# How an antibody meets the charged surface of O27280

One glutamate stands out on our target, the protein with UniProt accession O27280: it projects from a strand, and three residues of a single antibody loop gather around it. Nearby lie more acidic residues, a small hydrophobic patch and a cluster of basic side chains.

The target sequence: MDSMNVPEVLEIKRIVEESESVKTFIFSWDFRREVRPGQFVMVWDFRDEKPMSVSLIDPVRSEIGISIRRVGEFTDRVHGLSEGDLLGIRGPYGRGFELMGRDILLVGGGIGMAPLAALADEATARGMRVDALVAARTADELLFLDRLEAAGVNISTCTDDGSCGFKGFAHERLLTLEENHDMAAVCGPEPMMFQVMRILDERDVPAQLSLERYMKCAVGICGQCCLDDTGFRVCAEGPVFWSQELSRVREFGRYRRDPAGRRVPW

The starting antibody Fv: VH: QVQLVQSGAEVKKPGSSVKVSCKASGGTFITYGISWVRQAPGQGLEWMGRIIPRTGNAGYAQKFQGRVTITADKSTSTAYMELSSLRSEDTAVYYCARDDQYQGNFDPWGQGTAVTVSS VL: DIQMTQSPSSLSASVGDRVTITCRASQSINVYLSWYQQKPGKAPKLLIYWASSLQSGVPSRFSGSGSGTDFTLTITSLQPEDFATYYCQQSKYDPRTFGQGTKVEIK

The two are predicted to dock like this:
């Protein structure tokens, strides 16, 4: 079946308002196309197409959820849609998270909590103990807290402005948390992920991090999602990488590239 | 545990308005929707509308559109329901409830606020 | 609006009895149905969500089944504390709508 590379037009079944800037769009999904936490889909609004993280994977109800932050023209148009409206979806693409051991730490910043929410559901369903550090700029931007709580996840929060939980950055809060996890999964702003990765490496905690890069084809052909130094394609070899894979990438945490390929500091 | 505590009983004249408060404690107020459901004496449950405090987005049942206003104050973790142009048939117990956007159900509920509209 | 019709409107049963309450939606609501228990003078209490998932803290003698338009709440061994009115509620469409209620009286 090659439907992964051609958008399937799907009806928006339900919309969840996660925050002022984030909505989750829920669709019926045929799980003959398997979806793993950490994989992404390309969302097509009949004008343009963008990669989006899968935040809900529910084979029992035959549903997936895709969480979308309003950041520009495409996402503004998608946020203006209603239940019953149509979107094109192709995928899933990329390498998802792998679970190991019995105790997992999730560290998410902003919309980066989306793929981690899907992972939390899978981990708790396997009987793992799940701790989540949920970070945002303000309390209003903390995502998925009630969903994580309902799944039995142990939540710590931090906000840049101190409006909820620990005042400070995720890596600062991490230093004050218990250290004995079998693995970690990290997704969020790249500078945050870099700092968190360094702490986890010092603690000998195996870590997987989900990166974001500019994408065009999503199937590894165009090269727009490549990492400097290694040539890894985020859409094919990632978006989830082990920390040891990223330790050889000087770009990680230091700069990014715009859609034209120009180096831009973080 | 999330708890919802409502304001006390009210007696109102026809044509006036009532504003019922619903204060949340425990959990994170801004991550939940708050719905309002009423129950007339000896009758069933009737959904009036809801607000999503984080976004300020409110939606109402058509029956109440134009008469009900649902608001939230994030700084005090309190939602409000105001019903205007009261009639005797608006005599009811008014409940607030945490509204789960994924499941679409209500848990927990406030204790209820009795509103009596009498001429 | 989705009309929810419960049956029966009332029933009497003895402690230990098996009680079955049905709820029918006017169109498909998939599994987006919840059941509530309400005692006189009290707020409703969530028992079952997504048609068959038992809410935390609810005794296992309560169970739900169904999908689409036809749903059932079952109490397998009625206890004295189960004397109450029971409501179904659909959550697929706004406005959220409730059944008219089923009053369970213990003989």
């Amino acid at each position: 079946m090659d439907s992964m590379n051609v958008p399937e037009v799907l009806e928006i079944k339900r919309i969840v308002e996660e925050s002022e800037s984030v909505k989750t769009f829920i669709f019926s999904w045929d799980f003959r196309r398997e979806v793993r936490p950490g994989q992404f889909v390309m969302v097509w609004d009949f004008r343009d197409e963008k990669p989006m993280s899968v935040s809900l994977i529910d084979p029992v109800r035959s549903e997936i959820g895709i969480s979308i932050r309003r950041v520009g023209e495409f996402t503004d148009r998608v946020h203006g849609l209603s239940e019953g409206d149509l979107l094109g979806i192709r995928g899933p693409y990329g390498r998802g998270f792998e679970l190991m051991g019995r105790d997992i730490l999730l560290v998410g910043g902003g919309i980066g909590m989306a793929p981690l929410a899907a992972l939390a559901d899978e981990a708790t369903a396997r009987g793992m103990r799940v701790d989540a550090l949920v970070a945002a700029r303000t309390a209003d931007e903390l995502l998925f807290l009630d969903r994580l709580e309902a799944a039995g996840v142990n939540i710590s929060t931090c906000t840049d402005d101190g409006s909820c939980g620990f005042k400070g950055f995720a890596h600062e809060r991490l230093l004050t948390l218990e250290e004995n996890h079998d693995m970690a999964a990290v997704c969020g702003p790249e500078p945050m992920m870099f700092q968190v990765m360094r702490i986890l490496d010092e603690r000998d905690v195996p870590a997987q991090l989900s990166l974001e890069r500019y994408m065009k084809c999503a199937v590894g052909i165009c090269g727009q999602c490549c990492l400097d130094d290694t040539g890894f394609r985020v859409c094919a070899e990632g978006p989830v990488f082990w920390s040891q894979e990223l330790s050889r990438v000087r770009e990680f945490g230091r700069y990014r590239r715009d859609p034209a390929g120009r180096r831009v500091p973080w | 545990q999330v708890q919802l505590v409502q304001s006390g009983a009210e007696v109102k004249k026809p044509g006036s308005s009532v504003k019922v408060s619903c204060k949340a404690s425990g959990g994170t107020f801004i991550t939940y929707g708050i719905s309002w459901v009423r129950q007339a004496p000896g009758q069933g449950l009737e959904w009036m509308g809801r607000i999503i405090p984080r976004t300020g987005n409110a939606g109402y049942a058509q029956k109440f559109q134009g008469r009900v206003t649902i608001t939230a104050d994030k700084s005090t973790s309190t939602a409000y329901m105001e019903l205007s142009s009261l009639r005797s048939e608006d005599t009811a117990v008014y409940y607030c409830a945490r509204d789960d956007q994924y499941q679409g159900n209500f848990d927990p509920w406030g204790q209820g606020t009795a509103v009596t509209v009498s001429s | 609006d989705i009309q929810m019709t419960q049956s029966p409107s009332s029933l009497s049963a003895s402690v230990g009895d098996r009680v079955t309450i049905t709820c029918r939606a006017s169109q498909s609501i998939n599994v987006y149905l919840s059941w509530y228990q309400q005692k006189p003078g009290k707020a409703p209490k969530l028992l079952i969500y997504w048609a068959s998932s038992l809410q935390s803290g609810v005794p296992s003698r309560f169970s739900g089944s169904g999908s689409g338009t036809d749903f059932t709440l079952t109490i397998t061994s009625l206890q004295p504390e189960d004397f109450a009115t029971y409501y179904c509620q659909q959550s697929k469409y706004d406005p959220r709508t409730f059944g008219q209620g089923t009053k369970v009286e213990i003989k």

Everything said here about binding, structures and outcomes alike, comes from computational prediction rather than measurement. H: and L: mark the antibody's heavy and light chains, target residues have no prefix, and numbering is sequential along each chain. Each candidate is made from the baseline, the best design so far, and compared with it.

## The light chain beside R61

L:W50, in CDR-L2, rests against the target's R61. What happens with the smaller aromatic ring of L:W50->Y? Predicted binding is about the same, and the baseline stays. Tyrosine also lies against R61, which suggests that either flat ring can serve this arginine.

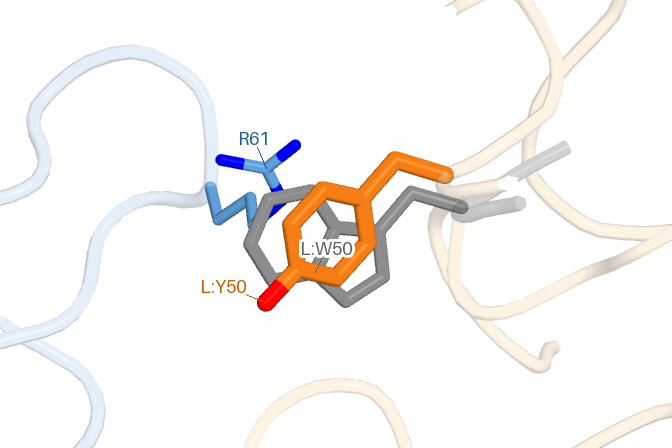
L:W50->Y beside R61, with the old side chain in gray, the new one in orange and the target in blue. The close-ups each come from a single predicted structure, whose polar contacts are dashed; the text follows the consensus of the predictions, so the two can differ.

## The loops around E17, D146 and K13

In CDR-H2, H:I52 touches E17, our opening glutamate. H:R54 contacts S19 and D140 and hydrogen bonds to the backbone of E18, A139, D140 and L142. How does H:I52->Y/H:R54->H fare? This candidate is predicted to bind far worse, and no reliable pose emerges. Histidine probably cannot span arginine's network of bonds, and tyrosine may crowd E17, but the two effects cannot be separated.

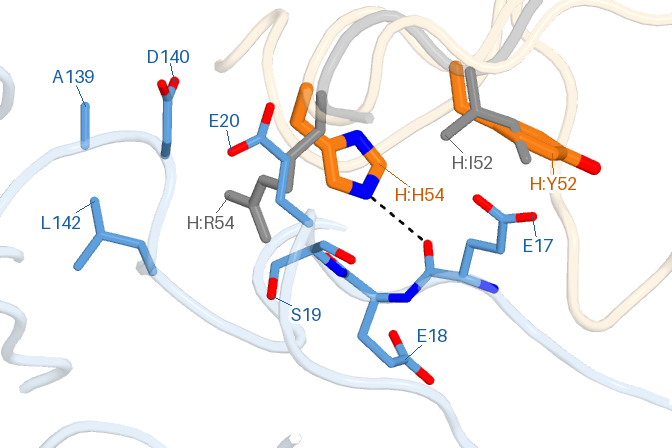
H:I52->Y/H:R54->H with target residues E17 to E20, A139, D140 and L142.

H:T31 lies against D146, while L:N30 only grazes K13. What would you expect from H:T31->H/L:N30->Q? Predicted binding is much worse. The antibody's placement becomes uncertain, leaving no new contacts to trust. Both side chains grow, so crowding is possible at either position.

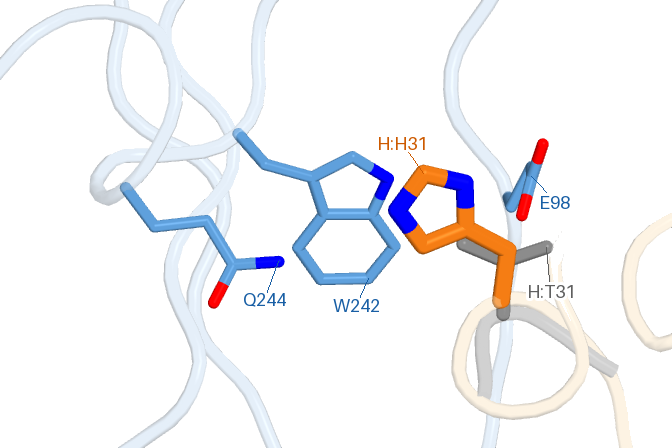
H:T31->H, with the old binder laid onto the new pose and target residues E98, W242 and Q244 drawn.

H:N57 touches and hydrogen bonds to E17, and L:V31 leans on R61. Where does H:N57->H/L:V31->N take us? The pair is predicted to bind better, and both mutations enter the baseline. Histidine keeps the bond to E17 and asparagine still touches R61, so the contacts do not explain the gain or tell us which mutation supplies it.

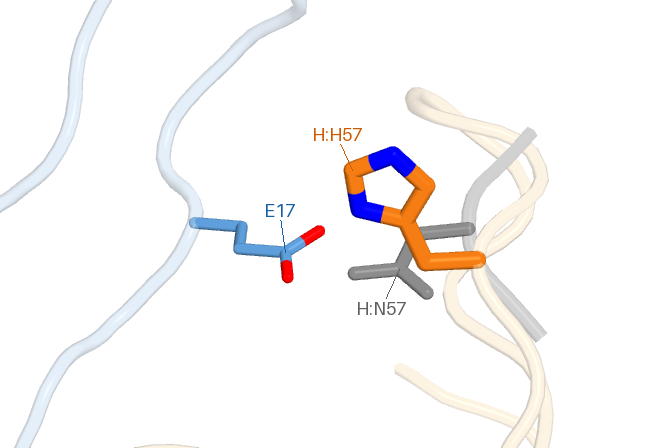
H:N57->H beside the target's E17.

Now return to H:I52 and its contact with E17. What does the polar replacement H:I52->N do alone? The antibody is predicted to bind far worse, with no dependable pose. A polar group might seem a natural partner for glutamate, but isoleucine may be needed to cover the carbon stem of E17 or to support its own loop.

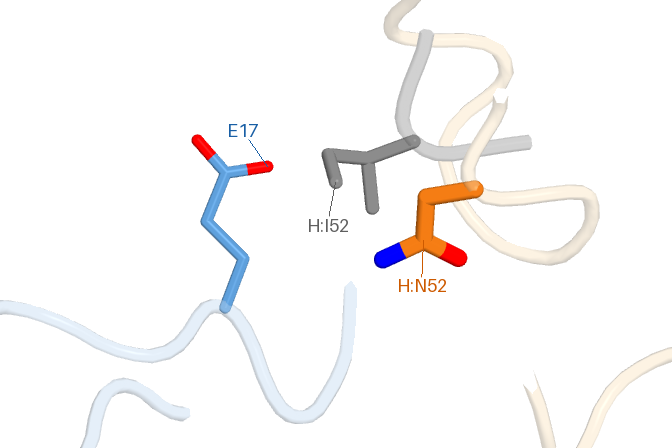
H:I52->N beside the target's E17.

## The light chain at K13, R14 and E63

L:N30 lies just within reach of the positive K13. How does a negative charge, L:N30->D, play out? Predicted binding falls sharply, and the complex cannot be modelled with confidence. Aspartate has nearly asparagine's shape but lacks its side-chain hydrogen bond donor. That loss, or repulsion from the nearby E63, may outweigh any attraction to K13.

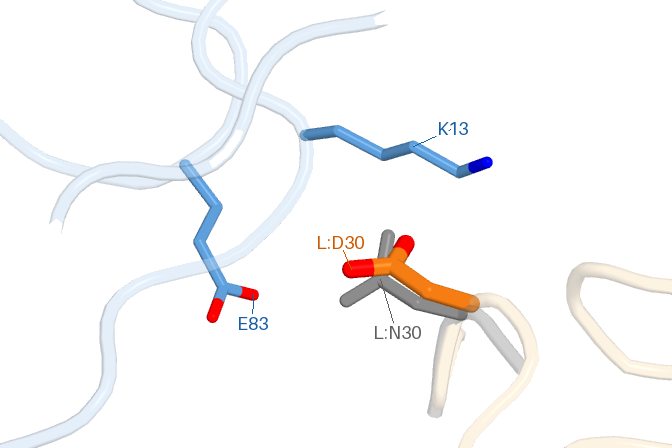
L:N30->D, with the old binder laid onto the new pose and target residues K13 and E83 drawn.

In CDR-L3, L:K92 makes only glancing contact with R14. What follows from reversing its charge with L:K92->E? This candidate is predicted to bind better and becomes the baseline. The glutamate forms a salt bridge with K13, and trading a positive charge for a negative one beside two basic residues probably outweighs its closeness to E63.

Other contacts shift too. L:N30 now touches R61 and hydrogen bonds to its backbone, and H:K74 pairs with E20, while H:Q101 and L:S91 lose their backbone bonds to R14.

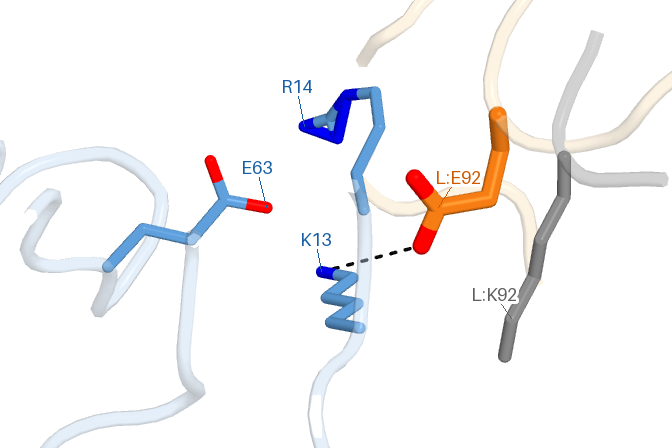
L:K92->E among the target's K13, R14 and E63.

With L:N30 now bonded to the backbone of R61, what about L:N30->M? It is predicted to bind far worse, and its pose is unreliable. Methionine cannot make that side-chain bond. Together with the aspartate result, and less directly the glutamine one, this suggests that the position needs an amide of just asparagine's length.

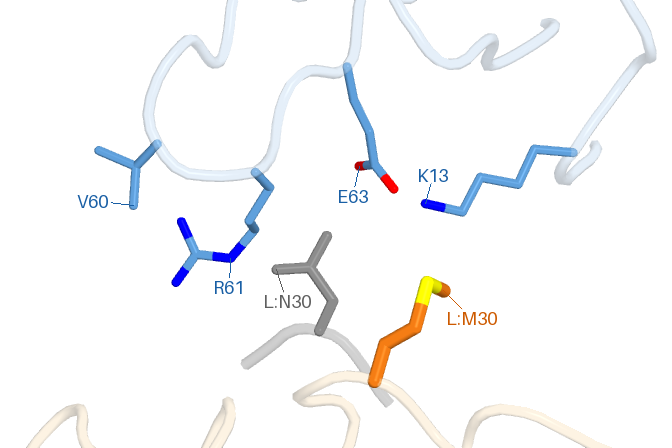
L:N30->M with the target's K13, V60, R61 and E63.

L:Y32 lies against R14, R61 and E63, hydrogen bonding to R14 and E63, while L:W50 flanks R61. What comes of exchanging both rings for small polar groups in L:Y32->T/L:W50->D? Predicted binding is far worse. The aspartate does form a salt bridge with R61, but the threonine scarcely reaches that arginine, and L:N30 loses its backbone partner. One new charge pair apparently cannot replace the lost packing and hydrogen bonds, though neither mutation is tested alone.

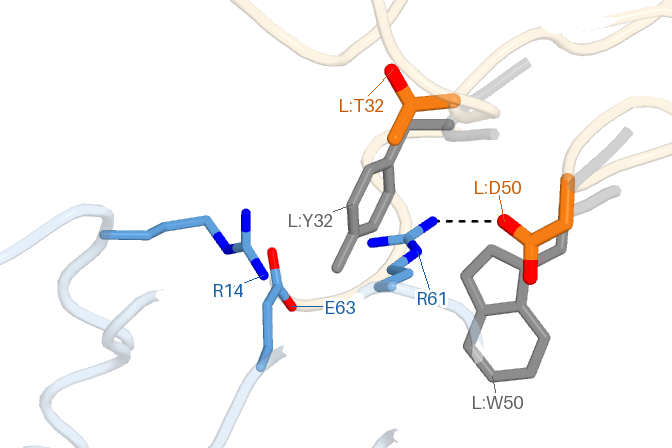
L:Y32->T/L:W50->D with the target's R14, R61 and E63.

## The heavy chain at V16 and the D146 helix

H:I30 touches D140. In CDR-H3, H:Y102 nestles against V16, E18, I26 and R147, with hydrogen bonds to E18 and R147. How would you rank H:I30->Q/H:Y102->N? It is predicted to bind much worse, and no trustworthy pose is found. A small polar asparagine would plausibly leave V16 and I26 uncovered, although the glutamine may contribute.

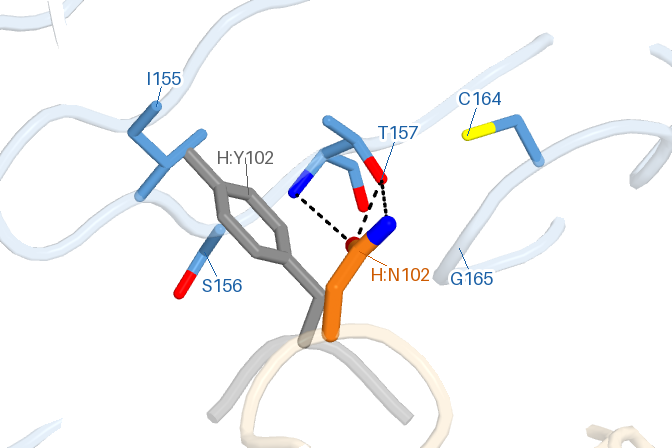
H:Y102->N, with the old binder laid onto the new pose and target residues I155, S156, T157, C164 and G165 drawn.

The baseline still has H:I30 against D140, and H:G59 has no steady partner. What do two arginines, H:I30->R/H:G59->R, bring? The candidate is predicted to bind better, and both are carried forward. H:R30 lies along L145 and D146 and forms salt bridges with D146 and E149, while H:R59 pairs with E83. The backbone of H:T31 also gains a bond to D146. Long positive side chains seem to suit these acidic edges, but we cannot divide the credit.

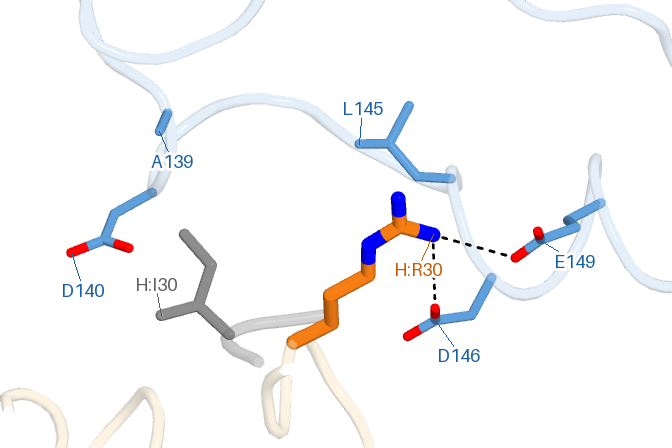
H:I30->R with the target's A139, D140, L145, D146 and E149.

H:Y102 still covers V16, I26 and R147 and bonds to E18 and R147. What is the effect of H:Y102->L? Predicted binding is essentially unchanged, and tyrosine stays. Leucine gives up both hydrogen bonds but fits against V16, I26 and L56. Set beside the asparagine candidate, this suggests that hydrophobic cover matters more here than the hydroxyl.

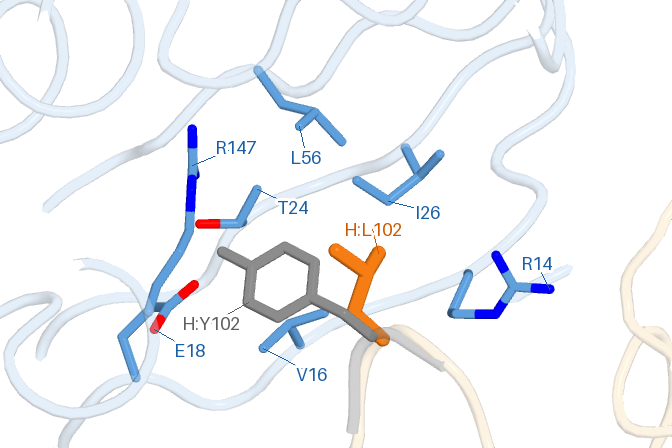
H:Y102->L with target residues including V16, E18, I26, L56 and R147.

H:R30 pairs with D146 and E149, and H:Y32 touches D146. Suppose we rearrange the charges with H:R30->D/H:Y32->R: what then? The result is predicted to bind slightly worse. H:D30 loses both salt bridges and sits near the like-charged D146, while H:R32 gains a salt bridge and hydrogen bonds with that same residue. The new arginine may offset part of the aspartate's cost.

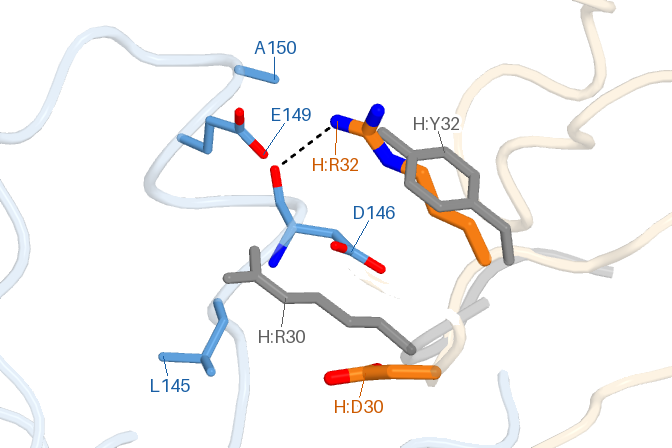
H:R30->D/H:Y32->R with the target's L145, D146, E149 and A150.

Take H:R30, bridging to D146 and E149, together with H:R59, bridging to E83. How does H:R30->H/H:R59->K compare? It is predicted to bind about equally well, so the baseline holds. Lysine keeps the bridge to E83. Histidine loses its predecessor's bridges but still touches L145 and D146, and its backbone bonds to D146. The salt bridges from H:R30 therefore look replaceable.

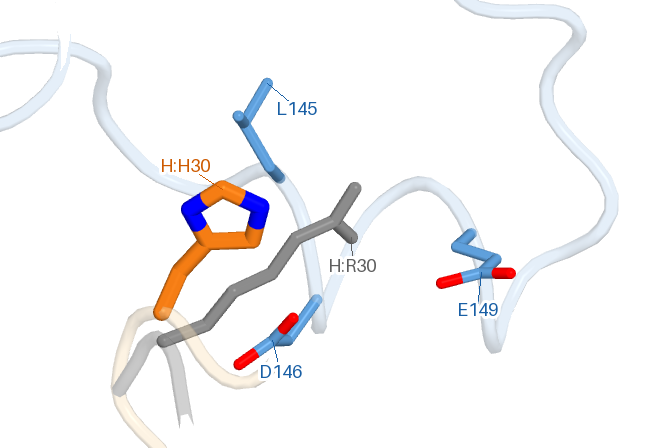
H:R30->H with the target's L145, D146 and E149.

## The whole interface

The best design carries H:I30->R/H:N57->H/H:G59->R/L:V31->N/L:K92->E. It is predicted to bind far better than the start, with a confidently modelled interface.

Its sequence: VH: QVQLVQSGAEVKKPGSSVKVSCKASGGTFRTYGISWVRQAPGQGLEWMGRIIPRTGHARYAQKFQGRVTITADKSTSTAYMELSSLRSEDTAVYYCARDDQYQGNFDPWGQGTAVTVSS VL: DIQMTQSPSSLSASVGDRVTITCRASQSINNYLSWYQQKPGKAPKLLIYWASSLQSGVPSRFSGSGSGTDFTLTITSLQPEDFATYYCQQSEYDPRTFGQGTKVEIK

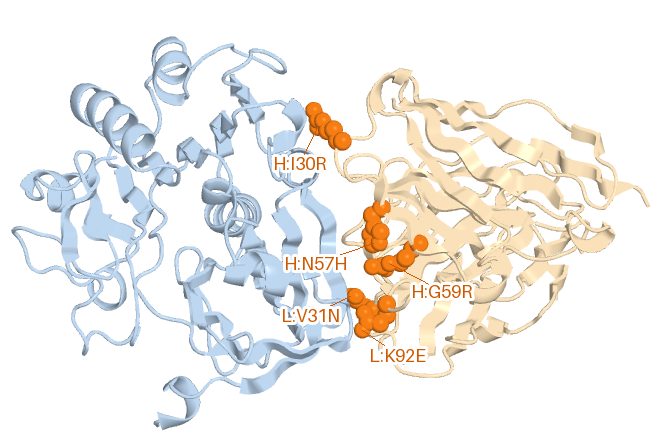
The final complex, with the target in pale blue, the binder in pale orange and the side chains that differ from the start as orange spheres.

So what does this target want? Around E17, the predictions favor hydrophobic H:I52 beside the hydrogen bonding H:T55 and H:H57, with H:R54 reaching the target's backbone. Over V16 and I26, they favor a sizeable hydrophobic group, either H:Y102 or leucine. In the light chain, they favor the short amide of L:N30 and aromatic rings at L:Y32 and L:W50, where tyrosine also serves.

At the edges, the predictions favor complementary charge: L:E92 facing K13 and R14, H:R59 or lysine facing E83, and H:R30 beside D146, though histidine also fits there. They argue against asparagine in place of H:I52, any tested replacement of L:N30, and probably an acid next to D146. They also warn against trading the interface's aromatic rings for small polar groups, even when a salt bridge comes with the exchange.